# Editing a nanobody against the toxin RelE

The surface this nanobody covers is a stretch of helix with neighboring loops and strands, where aromatic and aliphatic side chains lie among polar and charged ones. It belongs to the addiction module toxin RelE from Flavobacteriaceae. Every structure and outcome here is a computational prediction, and none comes from an assay.

Target sequence: MNYKLKILPRAKFDLKEIAVWYDEEVQKGLGKRFLSSVKREMALVQKNPLFFQTKYDNNKTVLVRNFPYLIHYEIINSHIVVKAVLHTARSPKNYPK

Starting nanobody: QVKLEESGGGLVQAGRSLRLSCAASEHLDRLYVMGWFRQAPGKERESVAVIFSDGGFTSYADSVKGRFTISRDNAKKTLYLQMNSLKPEDTAVYYCAAFNELNPRYVSWGQGTQVTVSS

Predicted structure:
Amino acid sequence: MNYKLKILPRAKFDLKEIAVWYDEEVQKGLGKRFLSSVKREMALVQKNPLFFQTKYDNNKTVLVRNFPYLIHYEIINSHIVVKAVLHTARSPKNYPK
Amino acid sequence: QVKLEESGGGLVQAGRSLRLSCAASEHLDRLYVMGWFRQAPGKERESVAVIFSDGGFTSYADSVKGRFTISRDNAKKTLYLQMNSLKPEDTAVYYCAAFNELNPRYVSWGQGTQVTVSS
């Protein structure tokens, strides 16, 4: 089965904000490395979409390799729906529904 | 606000080594990307090396890869920069920085320490 990615508006905003901050405040090029790692992790999820356990409600999380961020997603039909990208230290009250 | 204090700078001959230290006023183990930056006379401040809170990920400017190593000791609240095979172009004021990943508008800088590399 071939699962397609759907990145919701909040997750798009999260990715942009994180990448811009890394590139502009921390180190030029680091934001692009972050986005590349996100793309890599999502490709791995696409290969084995049901492998990861549900963490809360109907959502799963996967760590972005080399960065302290979790991708929050849900499997809905044949889509991987990316809802948010949040720092590992972020309080659960900021999690998507 | 985290207070940062650099030390270990000085005058050194090319090819030699220096180790910079940055003492922090509080624990840095969960919220901060730490980094070393430098500013040479007449140039913009540039990122040299960064290290993430988990200590596993580091990133270096191309000009220092293979020569410089960033590390952190969270128990001692200290960030280090080991600078090997120093070159005259490494001459700059070196700054320690702490970037709060949960509050991105919050960044702390040290006062800087001078590194001068003579040929």
């Amino acid at each position: 089965m071939n699962y397609k990615l759907k990145i919701l508006p909040r997750a798009k905003f999260d990715l942009k904000e994180i990448a811009v901050w890394y590139d502009e405040e921390v180190q030029k090029g680091l934001g692009k490395r972050f986005l590349s790692s996100v793309k890599r992790e999502m490709a791995l999820v696409q290969k084995n979409p049901l492998f990861f356990q549900t963490k809360y409600d109907n959502n799963k999380t996967v760590l972005v390799r080399n960065f302290p961020y979790l991708i929050h997603y849900e499997i809905i039909n044949s889509h991987i729906v990316v809802k948010a990208v949040l720092h590992t230290a972020r309080s659960p009250k900021n999690y998507p529904k | 606000q985290v207070k940062l204090e650099e030390s270990g700078g000085g005058l050194v001959q090319a090819g030699r080594s220096l180790r910079l230290s940055c003492a922090a006023s509080e624990h840095l183990d969960r919220l901060y990307v730490m980094g070393w930056f430098r500013q040479a006379p007449g140039k913009e401040r540039e990122s040299v090396a960064v290290i993430f809170s988990d200590g596993g990920f580091t990133s270096y400017a191309d000009s220092v890869k293979g020569r410089f190593t960033i590390s952190r000791d969270n128990a001692k609240k200290t960030l280090y920069l080991q600078m090997n095979s120093l070159k005259p172009e490494d001459t700059a004021v070196y700054y320690c920085a702490a970037f709060n990943e949960l509050n991105p508008r919050y960044v702390s800088w040290g006062q800087g320490t001078q590194v001068t590399v003579s040929s």

Residues are numbered sequentially along each chain, without an antibody numbering scheme. Edits are always in the nanobody, and each mutant is built from and compared with the template, the best design so far.

## S59N and F99Y

What happens with S59N in CDR2 and F99Y in CDR3?

Prediction: A large loss, with no reliable pose. In the template, S59 hydrogen-bonds to target Q27 and R33, while F99 rests against target W21, E25 and V26. Asparagine may not reproduce serine's bonding geometry, or tyrosine's hydroxyl may fit poorly, but the pair cannot be separated.

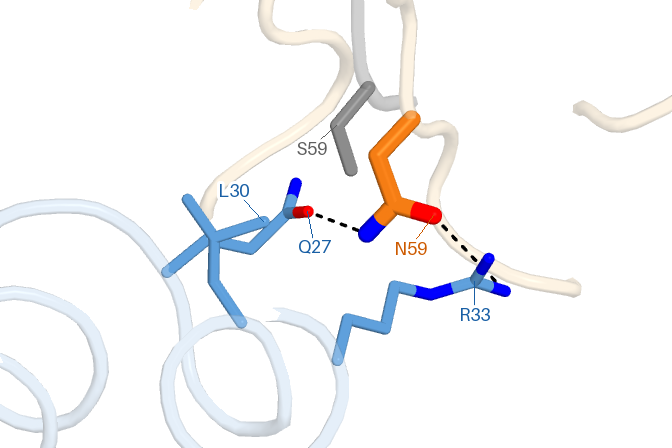
S59N beside target Q27, L30 and R33, with the old side chain gray, the new one orange and target residues blue. Only one of the repeated predictions is pictured each time, with dashes for its possible hydrogen bonds; the discussion ignores those that don't recur across predictions.

## R30S and V33I

How does CDR1 respond to R30S and V33I?

Prediction: The pair brings a gain. Binder R30 only grazes target H87 and A89, and serine makes no lasting contact. Binder V33 just reaches target V26, whereas isoleucine packs against W21, Y22 and V26. Its extra carbon plausibly fills hydrophobic space, though either edit could contribute. Both enter the template.

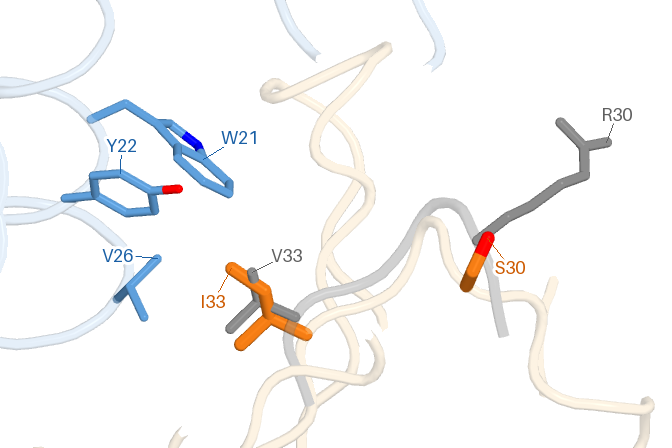
V33I and R30S, shown with target W21, Y22 and V26.

## F52L and D54V

What do F52L and D54V do together in CDR2?

Prediction: Essentially no change, so the template stays. F52 touches target Y22, L30, F67 and P68, but leucine keeps only F67. Binder F57 also loses target L30 and F67. Meanwhile, valine packs on target N66, F67 and P68, where D54 only brushes P68 and T88. The new packing may offset what is lost.

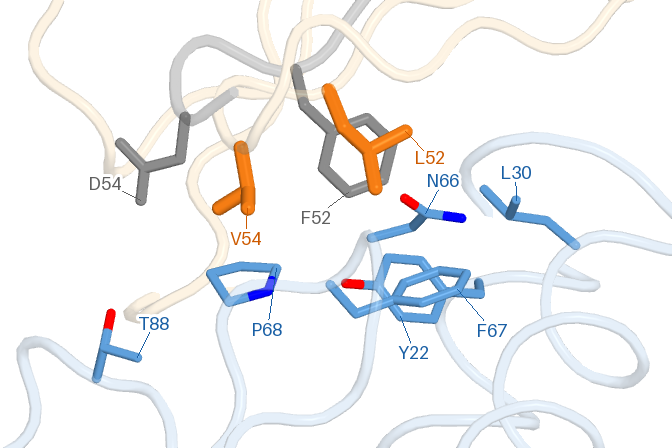
F52L and D54V among target Y22, L30, N66, F67, P68 and T88.

## S59I and L102V

How does the design fare with S59I in CDR2 and L102V in CDR3?

Prediction: The loss is large, and the complex cannot be modelled with confidence. Isoleucine lacks the hydroxyl that S59 offers target Q27 and R33. Valine is shorter than L102, which lies against target H87. Either edit could be responsible.

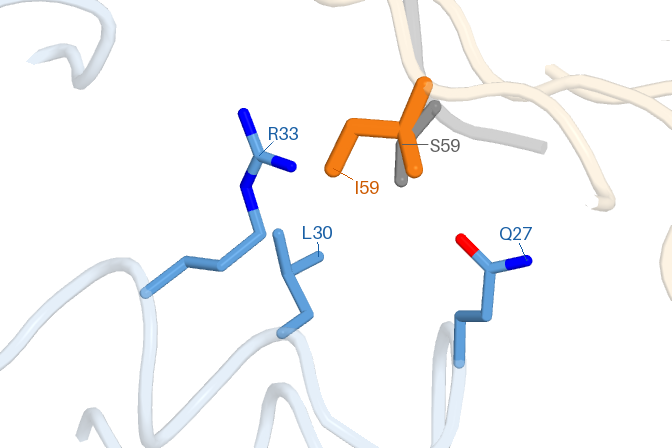
S59I next to target Q27, L30 and R33.

## N100R and L102I

What follows from N100R and L102I in CDR3?

Prediction: A gain, and both edits are kept. Position 100 only skims target W21 with either side chain, while I102 retains target H87 and adds A89. Elsewhere, binder R105 forms a salt bridge with target E17, and binder V107 meets W21. Binder I33 and F99 lose W21, and framework S47 loses its hydrogen bond to the target V26 backbone. The loop may settle differently, but neither edit can take the credit alone.

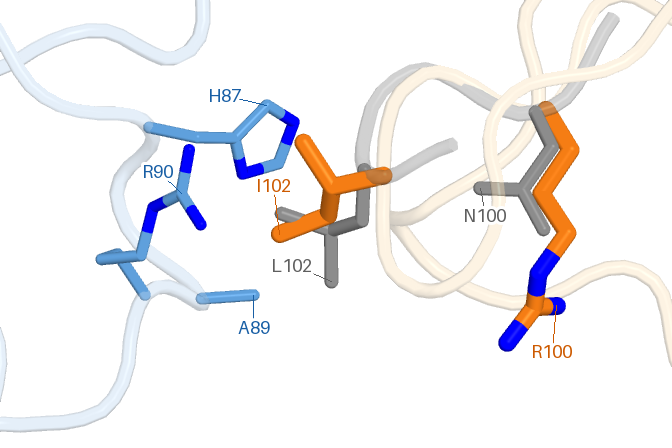
L102I and N100R, with target H87, A89 and R90.

## V50L and F57Y

What if CDR2 carries V50L and F57Y?

Prediction: This mutant suffers a large loss and has no dependable placement. V50 sits against target V26, and F57 against target L30, R33, N66 and F67. Both replacements are larger, so crowding is possible, as is a cost for burying tyrosine's hydroxyl.

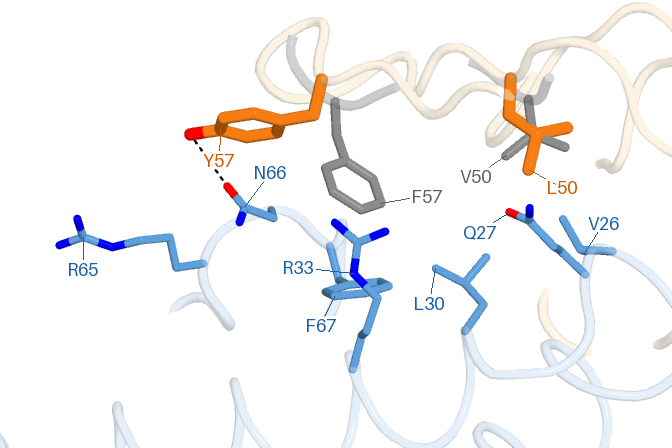
F57Y and V50L near target V26, Q27, L30, R33, R65, N66 and F67.

## F57L and V107F

What comes of F57L in CDR2 with V107F in CDR3?

Prediction: A large loss results, leaving the binding pose uncertain. Leucine removes the flat ring that F57 lays against target L30, R33, N66 and F67. Phenylalanine adds bulk where V107 meets target W21. Lost packing and new crowding are both plausible causes.

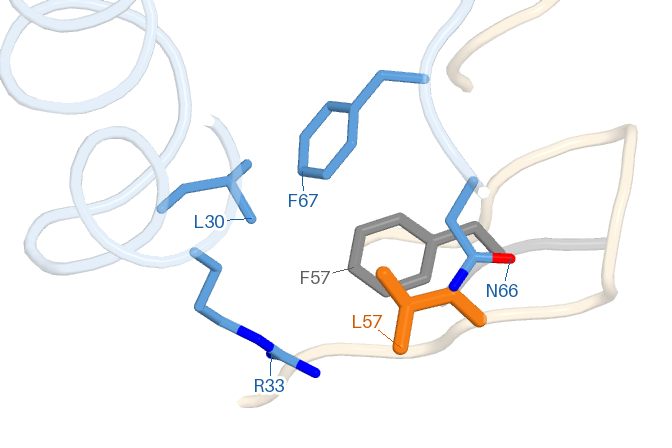
F57L facing target L30, R33, N66 and F67.

## I33Y and S59P

Where do I33Y in CDR1 and S59P in CDR2 lead?

Prediction: To a large loss, without a trustworthy model of the complex. Tyrosine may be too big for the space I33 occupies against target Y22 and V26. Proline has neither a hydroxyl nor a backbone NH, so it could disrupt both the side-chain and backbone bonds of S59 to target Q27.

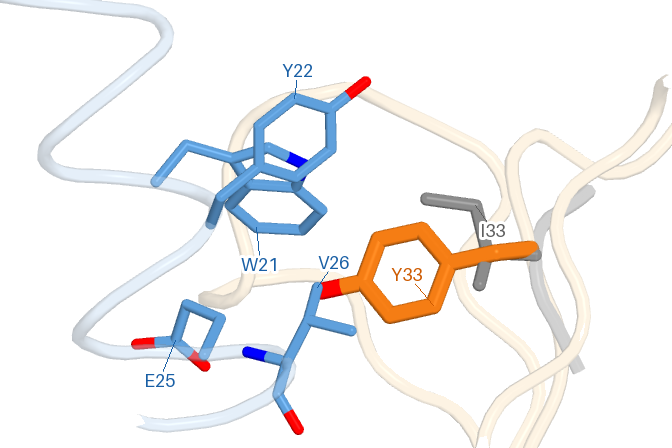
I33Y laid onto the template's pose, with target W21, Y22, E25 and V26.

## N103L

What does N103L do in CDR3?

Prediction: It causes a loss. Neither asparagine nor leucine holds a steady contact with the target, so contacts do not explain the result. Asparagine may help shape the loop.

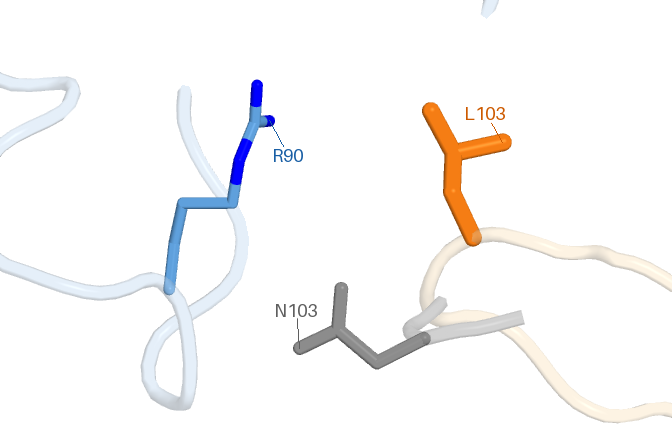
N103L in the vicinity of target R90.

## N103G

And what about N103G at the same position?

Prediction: Here the loss is large, and no convincing pose emerges. N103 has no persistent target contact to give up, and glycine may make CDR3 too flexible. Both substitutions are consistent with a structural role for this asparagine.

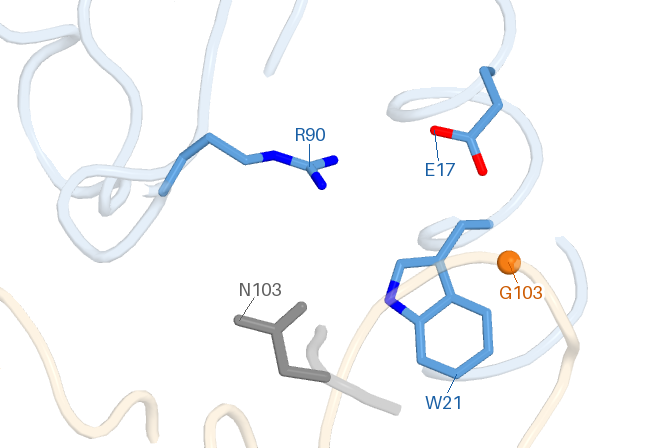
N103G placed on the template's pose, with target E17, W21 and R90.

## L31S and D54S

How do L31S in CDR1 and D54S in CDR2 affect the design?

Prediction: They yield a gain and join the template. Position 31 still only grazes target H87 and A89, and position 54 has no steady contact before or after. The differences lie elsewhere: binder S47 regains the target V26 backbone, F99 regains target W21, and I102 reaches target R90, while V107 leaves W21. The small serines may let the nanobody seat better, though their separate effects are unknown.

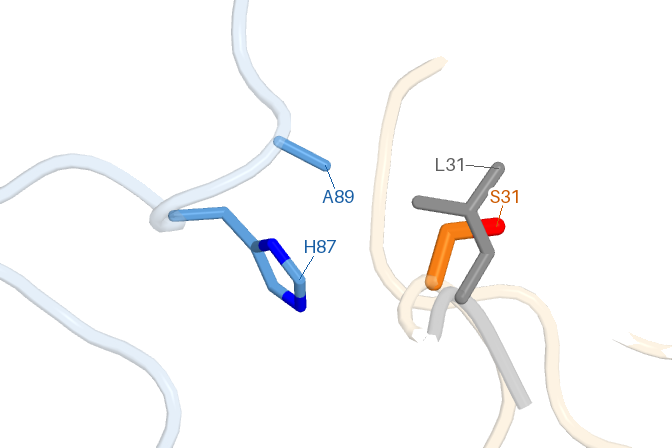
L31S beside target H87 and A89.

## P104R

What is the effect of P104R in CDR3?

Prediction: A loss. Proline has no steady target contact in this template, while arginine packs on target W21 and hydrogen-bonds to Y69. Binder E101 and I102 also pick up target P68 and R90 contacts, respectively. However, binder R105 loses target W21 and its salt bridge to E17, and E101 loses its hydrogen bond to target H87. The new arginine seems to displace a more useful neighbor.

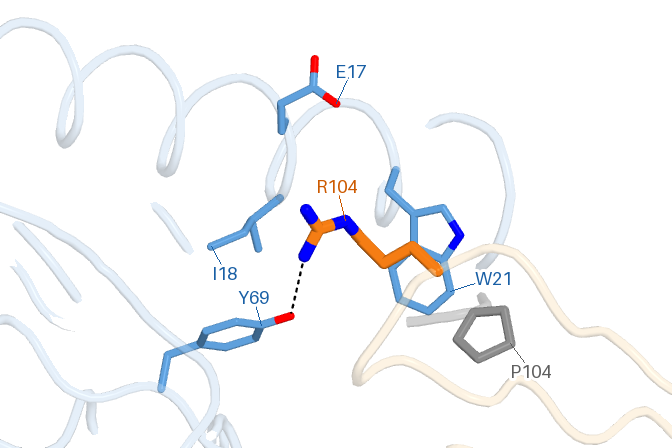
P104R with target E17, I18, W21 and Y69, the old binder laid onto the new pose.

## S59Y

What happens when S59Y is made alone in CDR2?

Prediction: The design takes a loss. Tyrosine packs on target L30 and R33 but gives up serine's hydrogen bonds to Q27 and R33. Binder F57 loses target R33 and F67, I102 loses target A89, and binder K65 comes near the like-charged R33. The site appears to suit a small hydrogen-bonding residue, which also fits the paired mutants at this position.

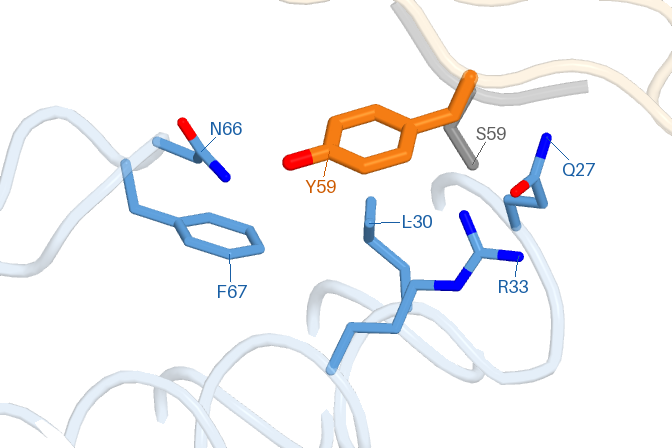
S59Y among target Q27, L30, R33, N66 and F67.

## S31V and R105A

How do S31V in CDR1 and R105A in CDR3 turn out?

Prediction: Together they produce a loss. Valine packs on target H87, which serine only brushes. Alanine loses everything R105 provides: the salt bridge to target E17, packing on W21 and a hydrogen bond to Y69. That is the likelier cause, although the edit is not tested alone.

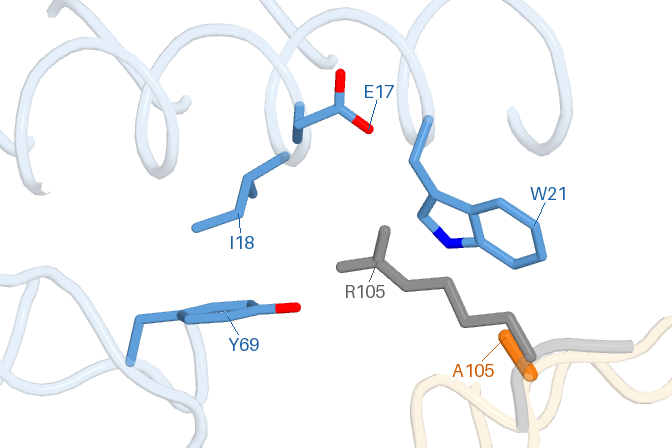
R105A opposite target E17, I18, W21 and Y69.

## S53L

What does S53L change in CDR2?

Prediction: It delivers a gain and is carried forward. Neither serine nor leucine makes a steady target contact, but neighboring binder S54 now packs on target P68. The benefit is probably indirect, perhaps through the shape of the loop.

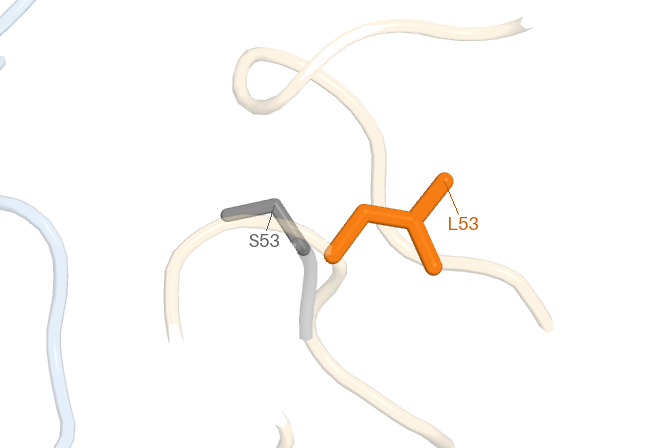
S53L, with no target residue close enough to be drawn.

## F52L

How does F52L fare by itself in CDR2?

Prediction: A large loss. Leucine again keeps target F67 and gives up Y22, L30 and P68. Binder I33 gains target W21, but the E101 hydrogen bond to target H87 and the R105 salt bridge to target E17 both disappear. The ring likely anchors the pose. D54V may have compensated earlier, although that template also differs at other positions.

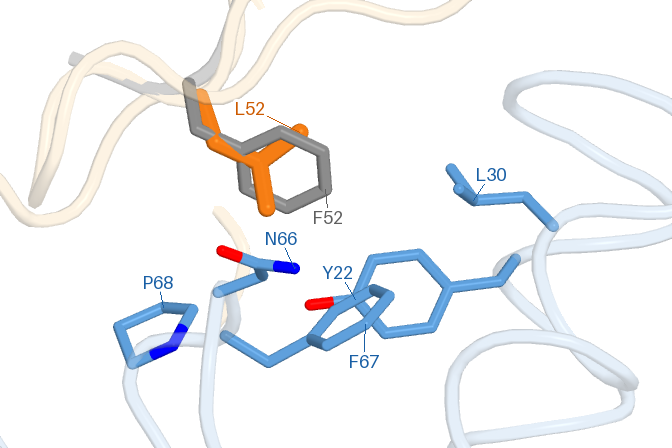
F52L against target Y22, L30, N66, F67 and P68.

## The resulting design

The best design is the S53L mutant, which also carries R30S, L31S, V33I, D54S, N100R and L102I. It shows a large predicted gain over the start, with a confidently modelled interface.

Final nanobody: QVKLEESGGGLVQAGRSLRLSCAASEHLDSSYIMGWFRQAPGKERESVAVIFLSGGFTSYADSVKGRFTISRDNAKKTLYLQMNSLKPEDTAVYYCAAFREINPRYVSWGQGTQVTVSS

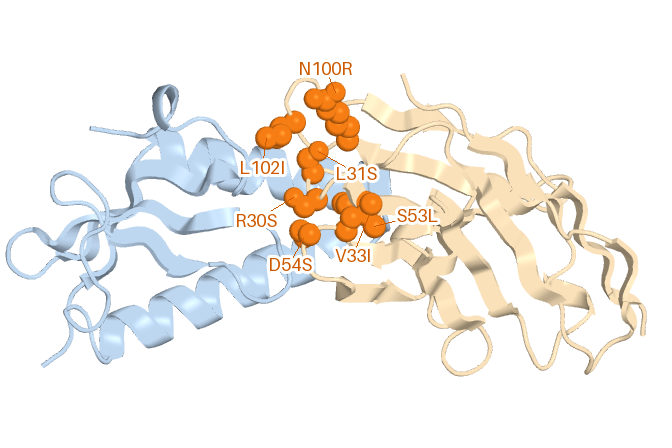
The whole complex, with the target pale blue, the binder pale orange and side chains that differ from the start as orange spheres.

## What this target wants from a binder

The predictions favor a hydrophobic center. Binder F52 covers target Y22, L30, F67 and P68, with F57 alongside on R33, N66 and F67. Binder F99 covers target W21, E25 and V26, and the aliphatic I33 and V50 also meet V26. The evidence for phenylalanine is firmest at 52, since 57 and 99 change only in paired edits.

Around that center, the models favor small hydrogen-bonding residues at binder 47 and 59 facing target Q27, and glutamate at 101 for target Y22 and H87. Isoleucine at 102 suits target H87 and A89, and arginine at 105 supplies a positive charge for target E17. Binder L53, N103 and P104 are preferred despite making no steady contact, probably because they shape their loops.

The predictions argue against shrinking the ring at binder 52 without compensation, enlarging S59, replacing N103 with leucine or glycine, and adding contacts at the expense of the salt bridge to target E17.